Interviewer: The target is a hemerythrin-like domain-containing protein from Rhodopirellula sp.

Target sequence: MEAMMAVTTATSTKVLVVNSAFLQEIKDGNPNLADAMQHLHHLCSSNETISQISCELTKVLNTLRMELALQFALEEAYGYVEVCKSHLHDLSEAAQSTRSEHNVLYGAITELAEAAEELQYRGVESEQLRTLIDDTCEFSRQLHHHEQAENDLIDQSFDLR

Starting minibinder: DYRLIYRFEASKLIGKRLFELAEDDDDRAQAAKEFLKIFEEAMAELSEQGDEDDEDYFEKVIEIMRKLFAMFFRLLRRLRRR

A model of the two together, with the target as the first chain:
Amino acid sequence: MEAMMAVTTATSTKVLVVNSAFLQEIKDGNPNLADAMQHLHHLCSSNETISQISCELTKVLNTLRMELALQFALEEAYGYVEVCKSHLHDLSEAAQSTRSEHNVLYGAITELAEAAEELQYRGVESEQLRTLIDDTCEFSRQLHHHEQAENDLIDQSFDLR
Amino acid sequence: DYRLIYRFEASKLIGKRLFELAEDDDDRAQAAKEFLKIFEEAMAELSEQGDEDDEDYFEKVIEIMRKLFAMFFRLLRRLRRR
């Protein structure tokens, strides 16, 4: 009689997925963030004077920084969940990638808000403000793509029930 | 790594919103007052974790904050209009 080692199964490693209902509720429940994002988009399209843009931009970037902190913290606490279901590996890669964007986006908004305050404080040169506006517009596009990636995760997770 | 930073900022904004919700005298305010007590107790517990040199400190703080954020979200679900 030979002892057999039970060949086992895929590891029970935790994988990251989204709870579609909760993530959707979190995203739907923050009109302050939605308004700030819309305001930022508007400023990126504006032909206003340099001084008007600089002050308004500082206010919007600071608002975004606060609202993104709340949004990202809520999403990571309740919208992104770890489960022991390794068969969801492909969805987990997308969820991990999308969640990791929070750190990058928060670093970016922090740098933009600080740069806007510095320009307003030291006095504005047209070249520096143009660079800040261009960087802000790129951030706005990146944030929009991030929001779309989360919407895609929500849709994919509902389909896999 | 900004993960602890934006959790700290989120906690401050949550506290502000809980105080605003608790100023009325309806079912929403009652739920907010109950959660505000739990929130304050948890924030006191966070300050007692104490030793930032502890290799487990970061994970302990994140886990306490995760529970708080989940409870806050559940409160918001109870308070949704419509």

Designer: Every structure and change in binding here is predicted, not measured.

Interviewer: After Y6L, R74L and R77E, does the binder bind more or less avidly?

Designer: Far less avidly, the prediction says, with no reliable pose. In the starting binder, Tyr6 and Arg74 hydrogen-bond to the target's Glu76 and Tyr78, which leucine side chains cannot do. Binder Arg77 pairs with target Glu25, so reversing its charge probably brings repulsion.

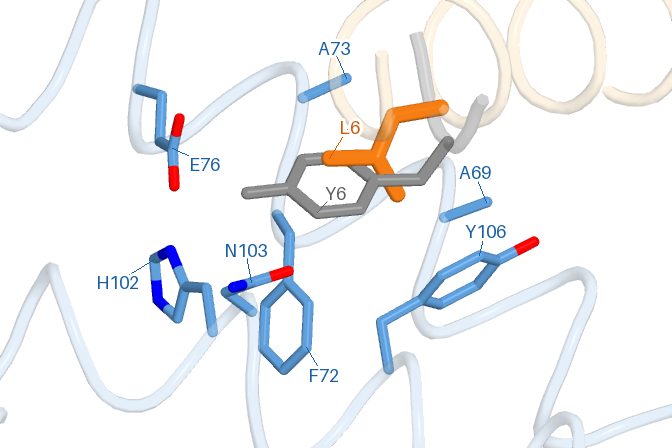
Y6L near target Phe72, Glu76 and Tyr106, with the old side chain gray, the new orange and target residues blue. Dashes in these pictures mark polar contacts in a single prediction; the discussion ignores those that don't recur across predictions.

Interviewer: Is the Y6F, L13A, I14V, F69M mutant worth synthesizing for tighter binding?

Designer: No, predicted binding is far worse, and its placement is uncertain. Phenylalanine lacks Tyr6's hydroxyl for target Glu76. Binder Leu13 and Ile14 both cover target Leu70, and shortening them may leave that greasy patch exposed.

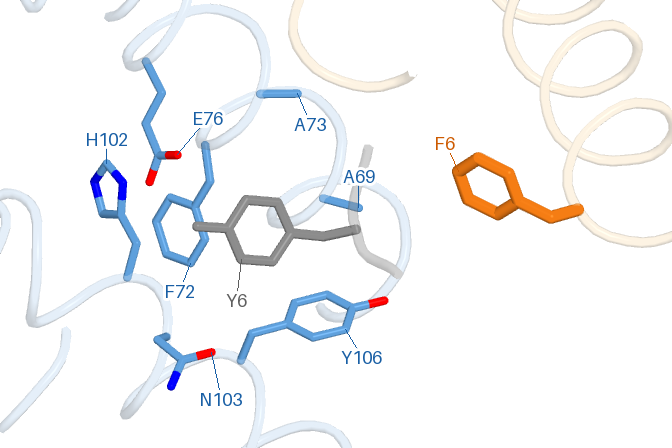
Y6F overlaid on the parent's pose, near target Glu76 and Tyr106.

Interviewer: Is binding lost with Y6L, A10L, F69E and F72D?

Designer: Yes, predicted binding falls steeply, and no dependable complex forms. Binder Ala10 sits against target Leu70, where leucine may crowd. Binder Phe69 rests on the target's Ala73 and Ala77, and Phe72 grazes its Leu74, all poor surroundings for acids.

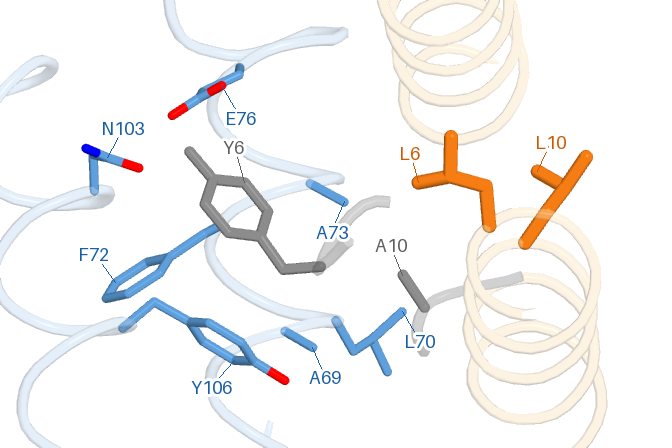
Y6L and A10L overlaid on the parent's pose, near target Leu70 and Phe72.

Interviewer: State whether D1S, Y2K, R17T and D54E together are favourable or unfavourable.

Designer: Strongly unfavourable in the model, which cannot place the binder confidently. The mutant gives up Tyr2's ring against the target's Asn103, Tyr106 and Gly107, and Arg17's salt bridge to its Glu67. Those seem likelier causes than the loop replacements, which start with little or no contact.

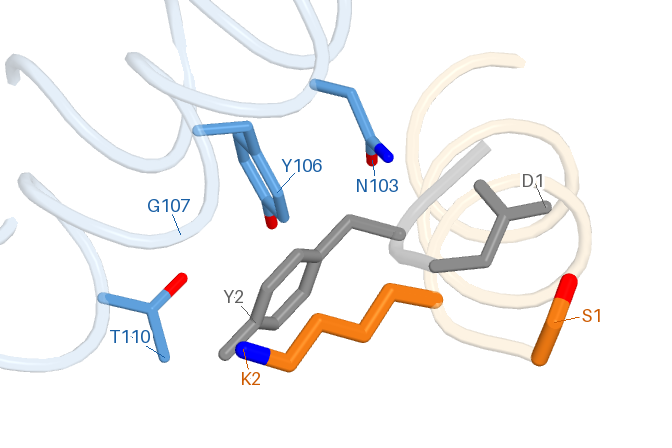
Y2K and D1S near target Asn103, Tyr106 and Gly107.

Interviewer: Do Y6I, R17L, R66F and F73V make binding more or less avid?

Designer: Much less avid, by prediction, with no trustworthy pose. Binder Tyr6, Arg17 and Arg66 lose the polar groups that reach target Glu76 and Glu67. Valine is also probably too small to span the target's Phe22, Glu25, Ile26 and Tyr78 as Phe73 does.

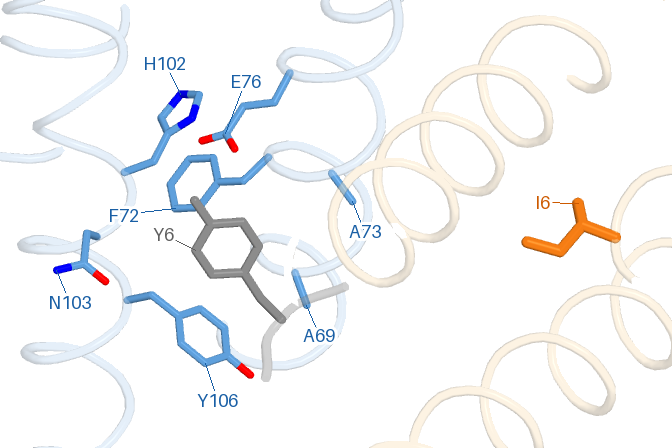
Y6I overlaid on the parent's pose, near target Phe72 and Glu76.

Interviewer: Would A10G, R17E and F69L be worth making?

Designer: No, expect far weaker binding; the pose is unresolved. Binder position 17 would offer an acid to target Glu67. Glycine removes the methyl touching target Leu70 and may loosen the first helix, while leucine offers less surface than Phe69.

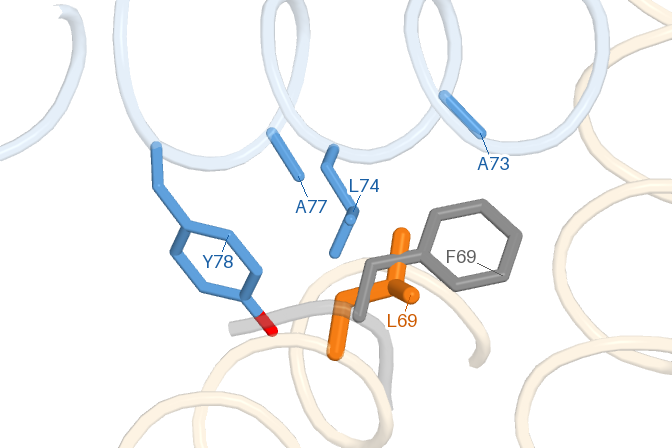
F69L near target Ala73 and Ala77.

Interviewer: Is binding lost with Y6R, E9D and R66H?

Designer: No, a large gain is predicted, and this becomes the parent sequence. Binder Arg6 keeps tyrosine's contacts with target Ala69, Phe72 and Tyr106, and turns the hydrogen bond to Glu76 into a salt bridge. Its long stem and charged tip appear to suit this mixed surface. Where Glu9 only brushes the target, Asp9 pairs with its Arg65, touches Met66 and hydrogen-bonds to Tyr106. Binder His66 keeps target Ala77 but drops the bond to Glu76's backbone. No replacement can be credited alone.

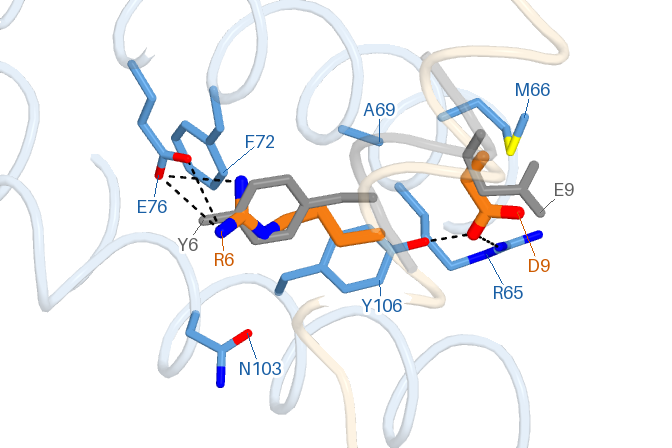
Y6R and E9D near target Arg65, Glu76 and Tyr106.

Interviewer: Are Y2L, R17K, I38K and M65F favourable or unfavourable?

Designer: Favourable, as computed, and all four join the parent sequence. Binder Leu2 still lies against target Tyr106 and Gly107, though not Thr110, so a ring seems dispensable there. Lys17 keeps the bridge to target Glu67 and also touches Leu70, as binder Ala10 and Phe72 now do. Better coverage of that leucine may explain the gain. Lys38 and Phe65 make no lasting target contact.

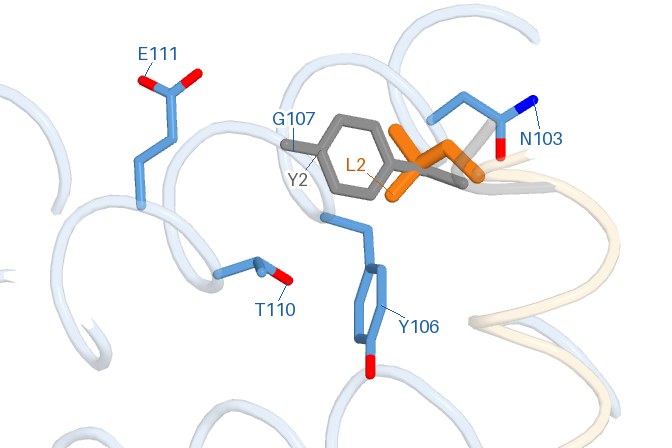
Y2L near target Tyr106, Gly107 and Thr110.

Interviewer: After L2D, Q49R, F69A and R80A, is binding more or less avid?

Designer: Far less avid, the model suggests, with no settled pose. Binder position 2 trades a nonpolar contact for a charge, and Phe69 loses its ring beside target Ala73. Alanine also cannot reproduce Arg80's salt bridge to target Glu25 or its bond to Gly29's backbone.

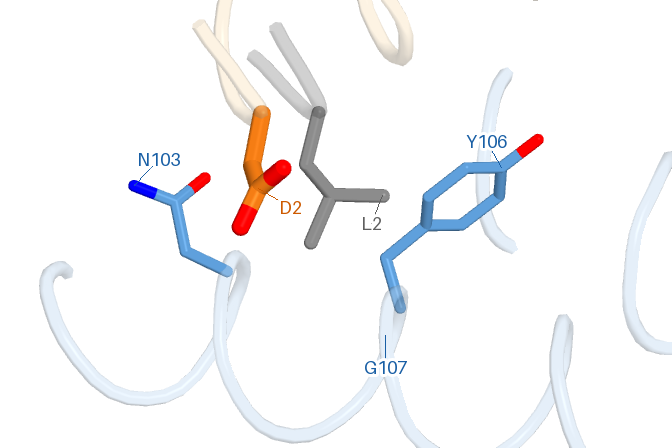
L2D near target Tyr106 and Gly107.

Interviewer: Is I14L, D56A, R82Q worth synthesizing?

Designer: No, it is predicted to bind far worse, in a different pose. Binder Ile14 touches target Leu70, whereas Leu14 meets Ala69. The other positions stay clear of the target, and the contacts don't explain so large a decline.

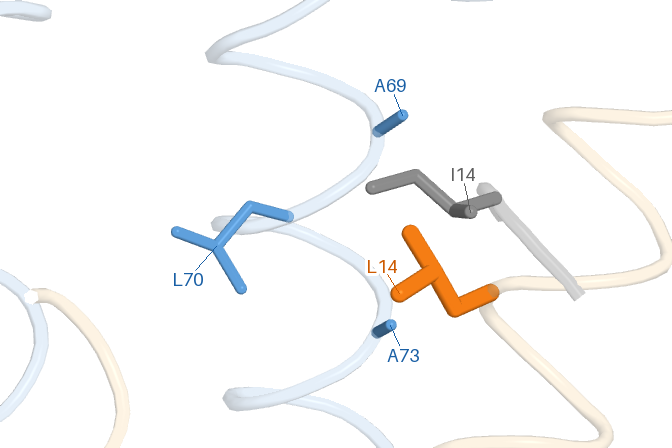
I14L near target Ala69 and Leu70, with the old binder overlaid on the new pose.

Interviewer: Is binding lost with L2V, K17R, A70F and R74K?

Designer: Yes, predicted binding declines and the binder shifts. Its Arg17 moves from target Glu67 to Glu76, Asn103 and Tyr106, while positions 2, 70 and 74 disengage. Arginine reaches Glu67 in the starting design, so I suspect more the bulky phenylalanine replacing Ala70 against target Tyr78.

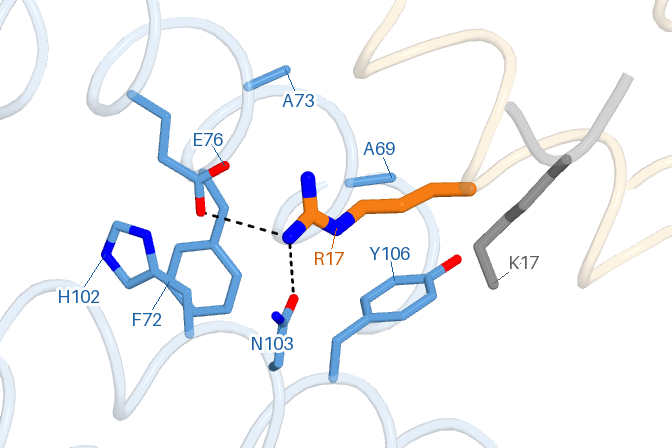
K17R near target Glu76, Asn103 and Tyr106, with the old binder overlaid on the new pose.

Interviewer: State how R6Y, R7K, L13R and F73V affect binding.

Designer: Very unfavourably, by prediction. The binder shifts and all four positions lose contact, including both salt bridges to target Glu76. Tyr6 fits in the starting design, so charging Leu13 beside target Met66 and Leu70, or shrinking Phe73, may matter more.

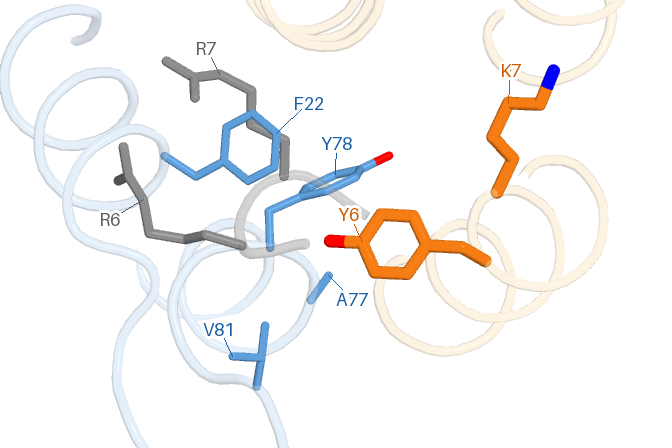
R6Y and R7K with target Phe22, Ala77 and Tyr78, the old binder overlaid on the new pose.

Interviewer: Is binding more or less avid with L2E, R3E, K12R and F72R?

Designer: Much less avid in the prediction, which finds no convincing arrangement. Binder Arg3 and Lys12 hardly reach the target. The likelier problem is charge replacing Leu2 against target Tyr106 and Phe72 against target Leu70.

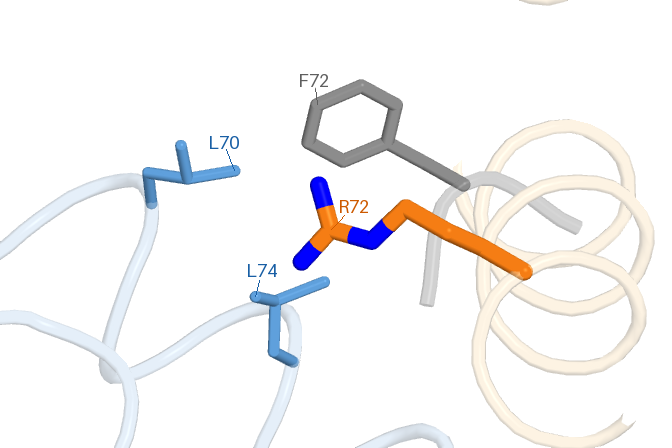
F72R overlaid on the parent's pose, near target Leu70 and Leu74.

Interviewer: Does I5N, L13T, F69A merit synthesis?

Designer: No, modelled binding is far worse and the pose changes. Binder position 13 leaves target Met66, Glu67 and Leu70 for Ala73, while position 69 goes from Ala73 to Met66. Shrinking two hydrophobic side chains may remove what holds the helices in register.

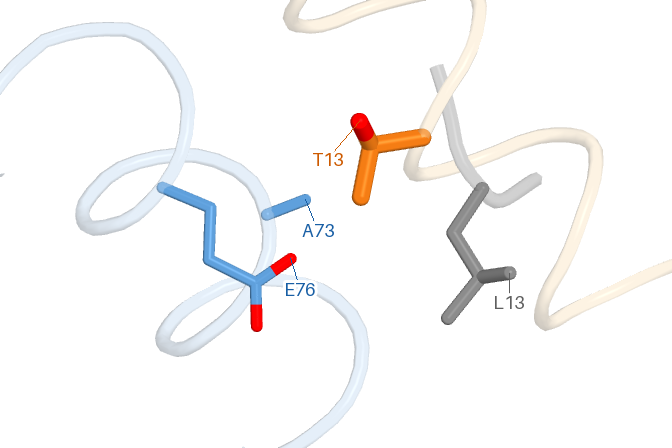
L13T near target Ala73 and Glu76, with the old binder overlaid on the new pose.

Interviewer: Is binding lost with R6W, A10Y, H66M and F69M?

Designer: Yes, a severe loss is predicted, without a credible pose. Tryptophan cannot form Arg6's salt bridge to target Glu76, and tyrosine probably overfills Ala10's space against target Ala69 and Leu70. The methionines replace rings touching target Ala77 and Ala73.

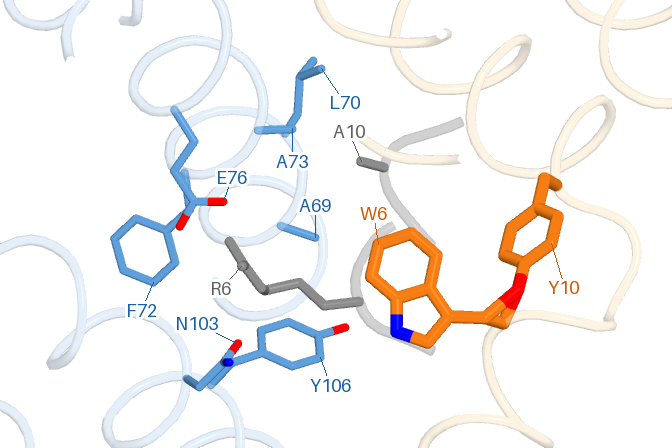
R6W and A10Y overlaid on the parent's pose, near target Ala69, Leu70 and Glu76.

Interviewer: Are R7Q, L13T, Q49R and Y57I favourable or unfavourable?

Designer: Highly unfavourable, as modelled. Binder Gln7 loses the bridge to target Glu76 and just skims Ala73. Thr13 hydrogen-bonds to target Met66's backbone and keeps Leu70, but loses Glu67. Binder Ala10 and His66 also part from target Leu70 and Ala77.

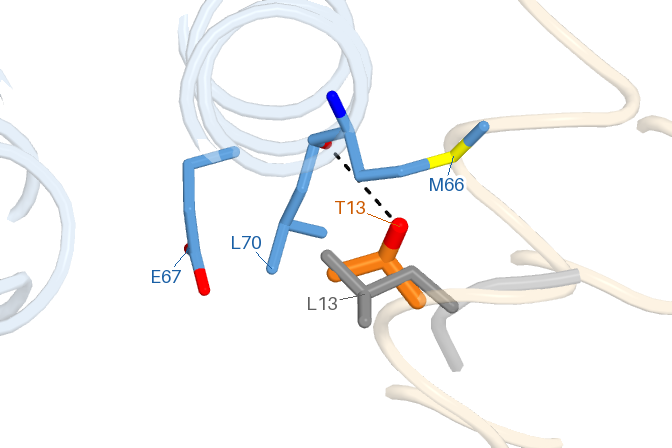
L13T near target Met66, Glu67 and Leu70.

Interviewer: After L13T, G15I and R74K, is binding more or less avid?

Designer: Less avid, the prediction says. Binder Thr13 again bonds to target Met66's backbone, and Ala10 again loses target Leu70, suggesting the bond doesn't make up for leucine's bulk. Lys74 touches target Tyr78 without arginine's hydrogen bond, Asp9 loses target Met66, and Ile15 makes no steady contact.

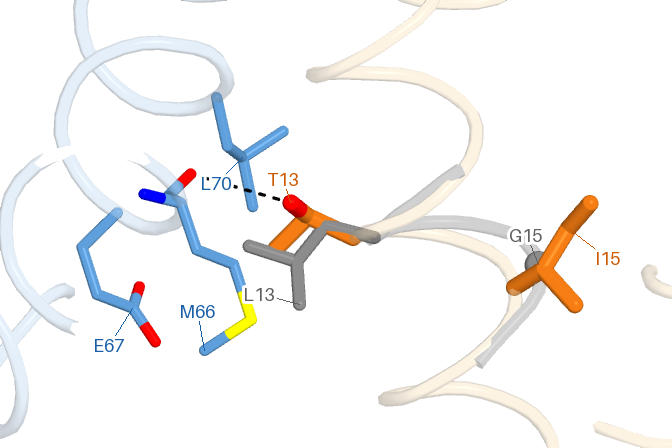
L13T and G15I with target Met66, Glu67 and Leu70.

Interviewer: Which design is best overall?

Designer: The parent sequence carrying Y2L, Y6R, E9D, R17K, I38K, M65F and R66H, with a confidently modelled interface and far better predicted binding than the start.

Final sequence: DLRLIRRFDASKLIGKKLFELAEDDDDRAQAAKEFLKKFEEAMAELSEQGDEDDEDYFEKVIEIFHKLFAMFFRLLRRLRRR

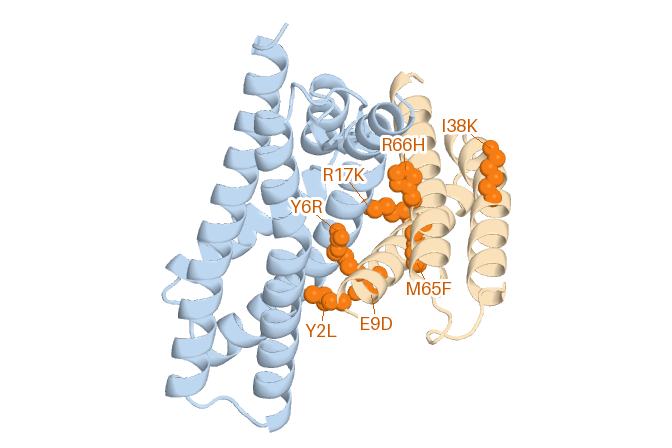
The final complex, target pale blue and binder pale orange, with side chains that differ from the start as orange spheres.

Interviewer: What does this target want from a binder?

Designer: The predictions favor a hydrophobic centre edged by positive charge, though grouped replacements make each position's role an inference. Binder Leu13, Ile14 and Phe72 cover target Leu70, with a small Ala10 alongside. Leu2 meets target Tyr106, Phe69 meets Ala73, and Phe73 spans Ile26 and Tyr78, beside a small Ala70.

Around these, the target's Glu76 takes binder Arg6 and Arg7, its Glu67 takes Lys17, and its Glu25 takes Arg77 and Arg80. Binder Arg74 and Asp9 hydrogen-bond to target Tyr78 and Tyr106. The predictions argue against acids facing those glutamates, shrinking or charging the hydrophobic contacts, and bulk at binder positions 10 and 70.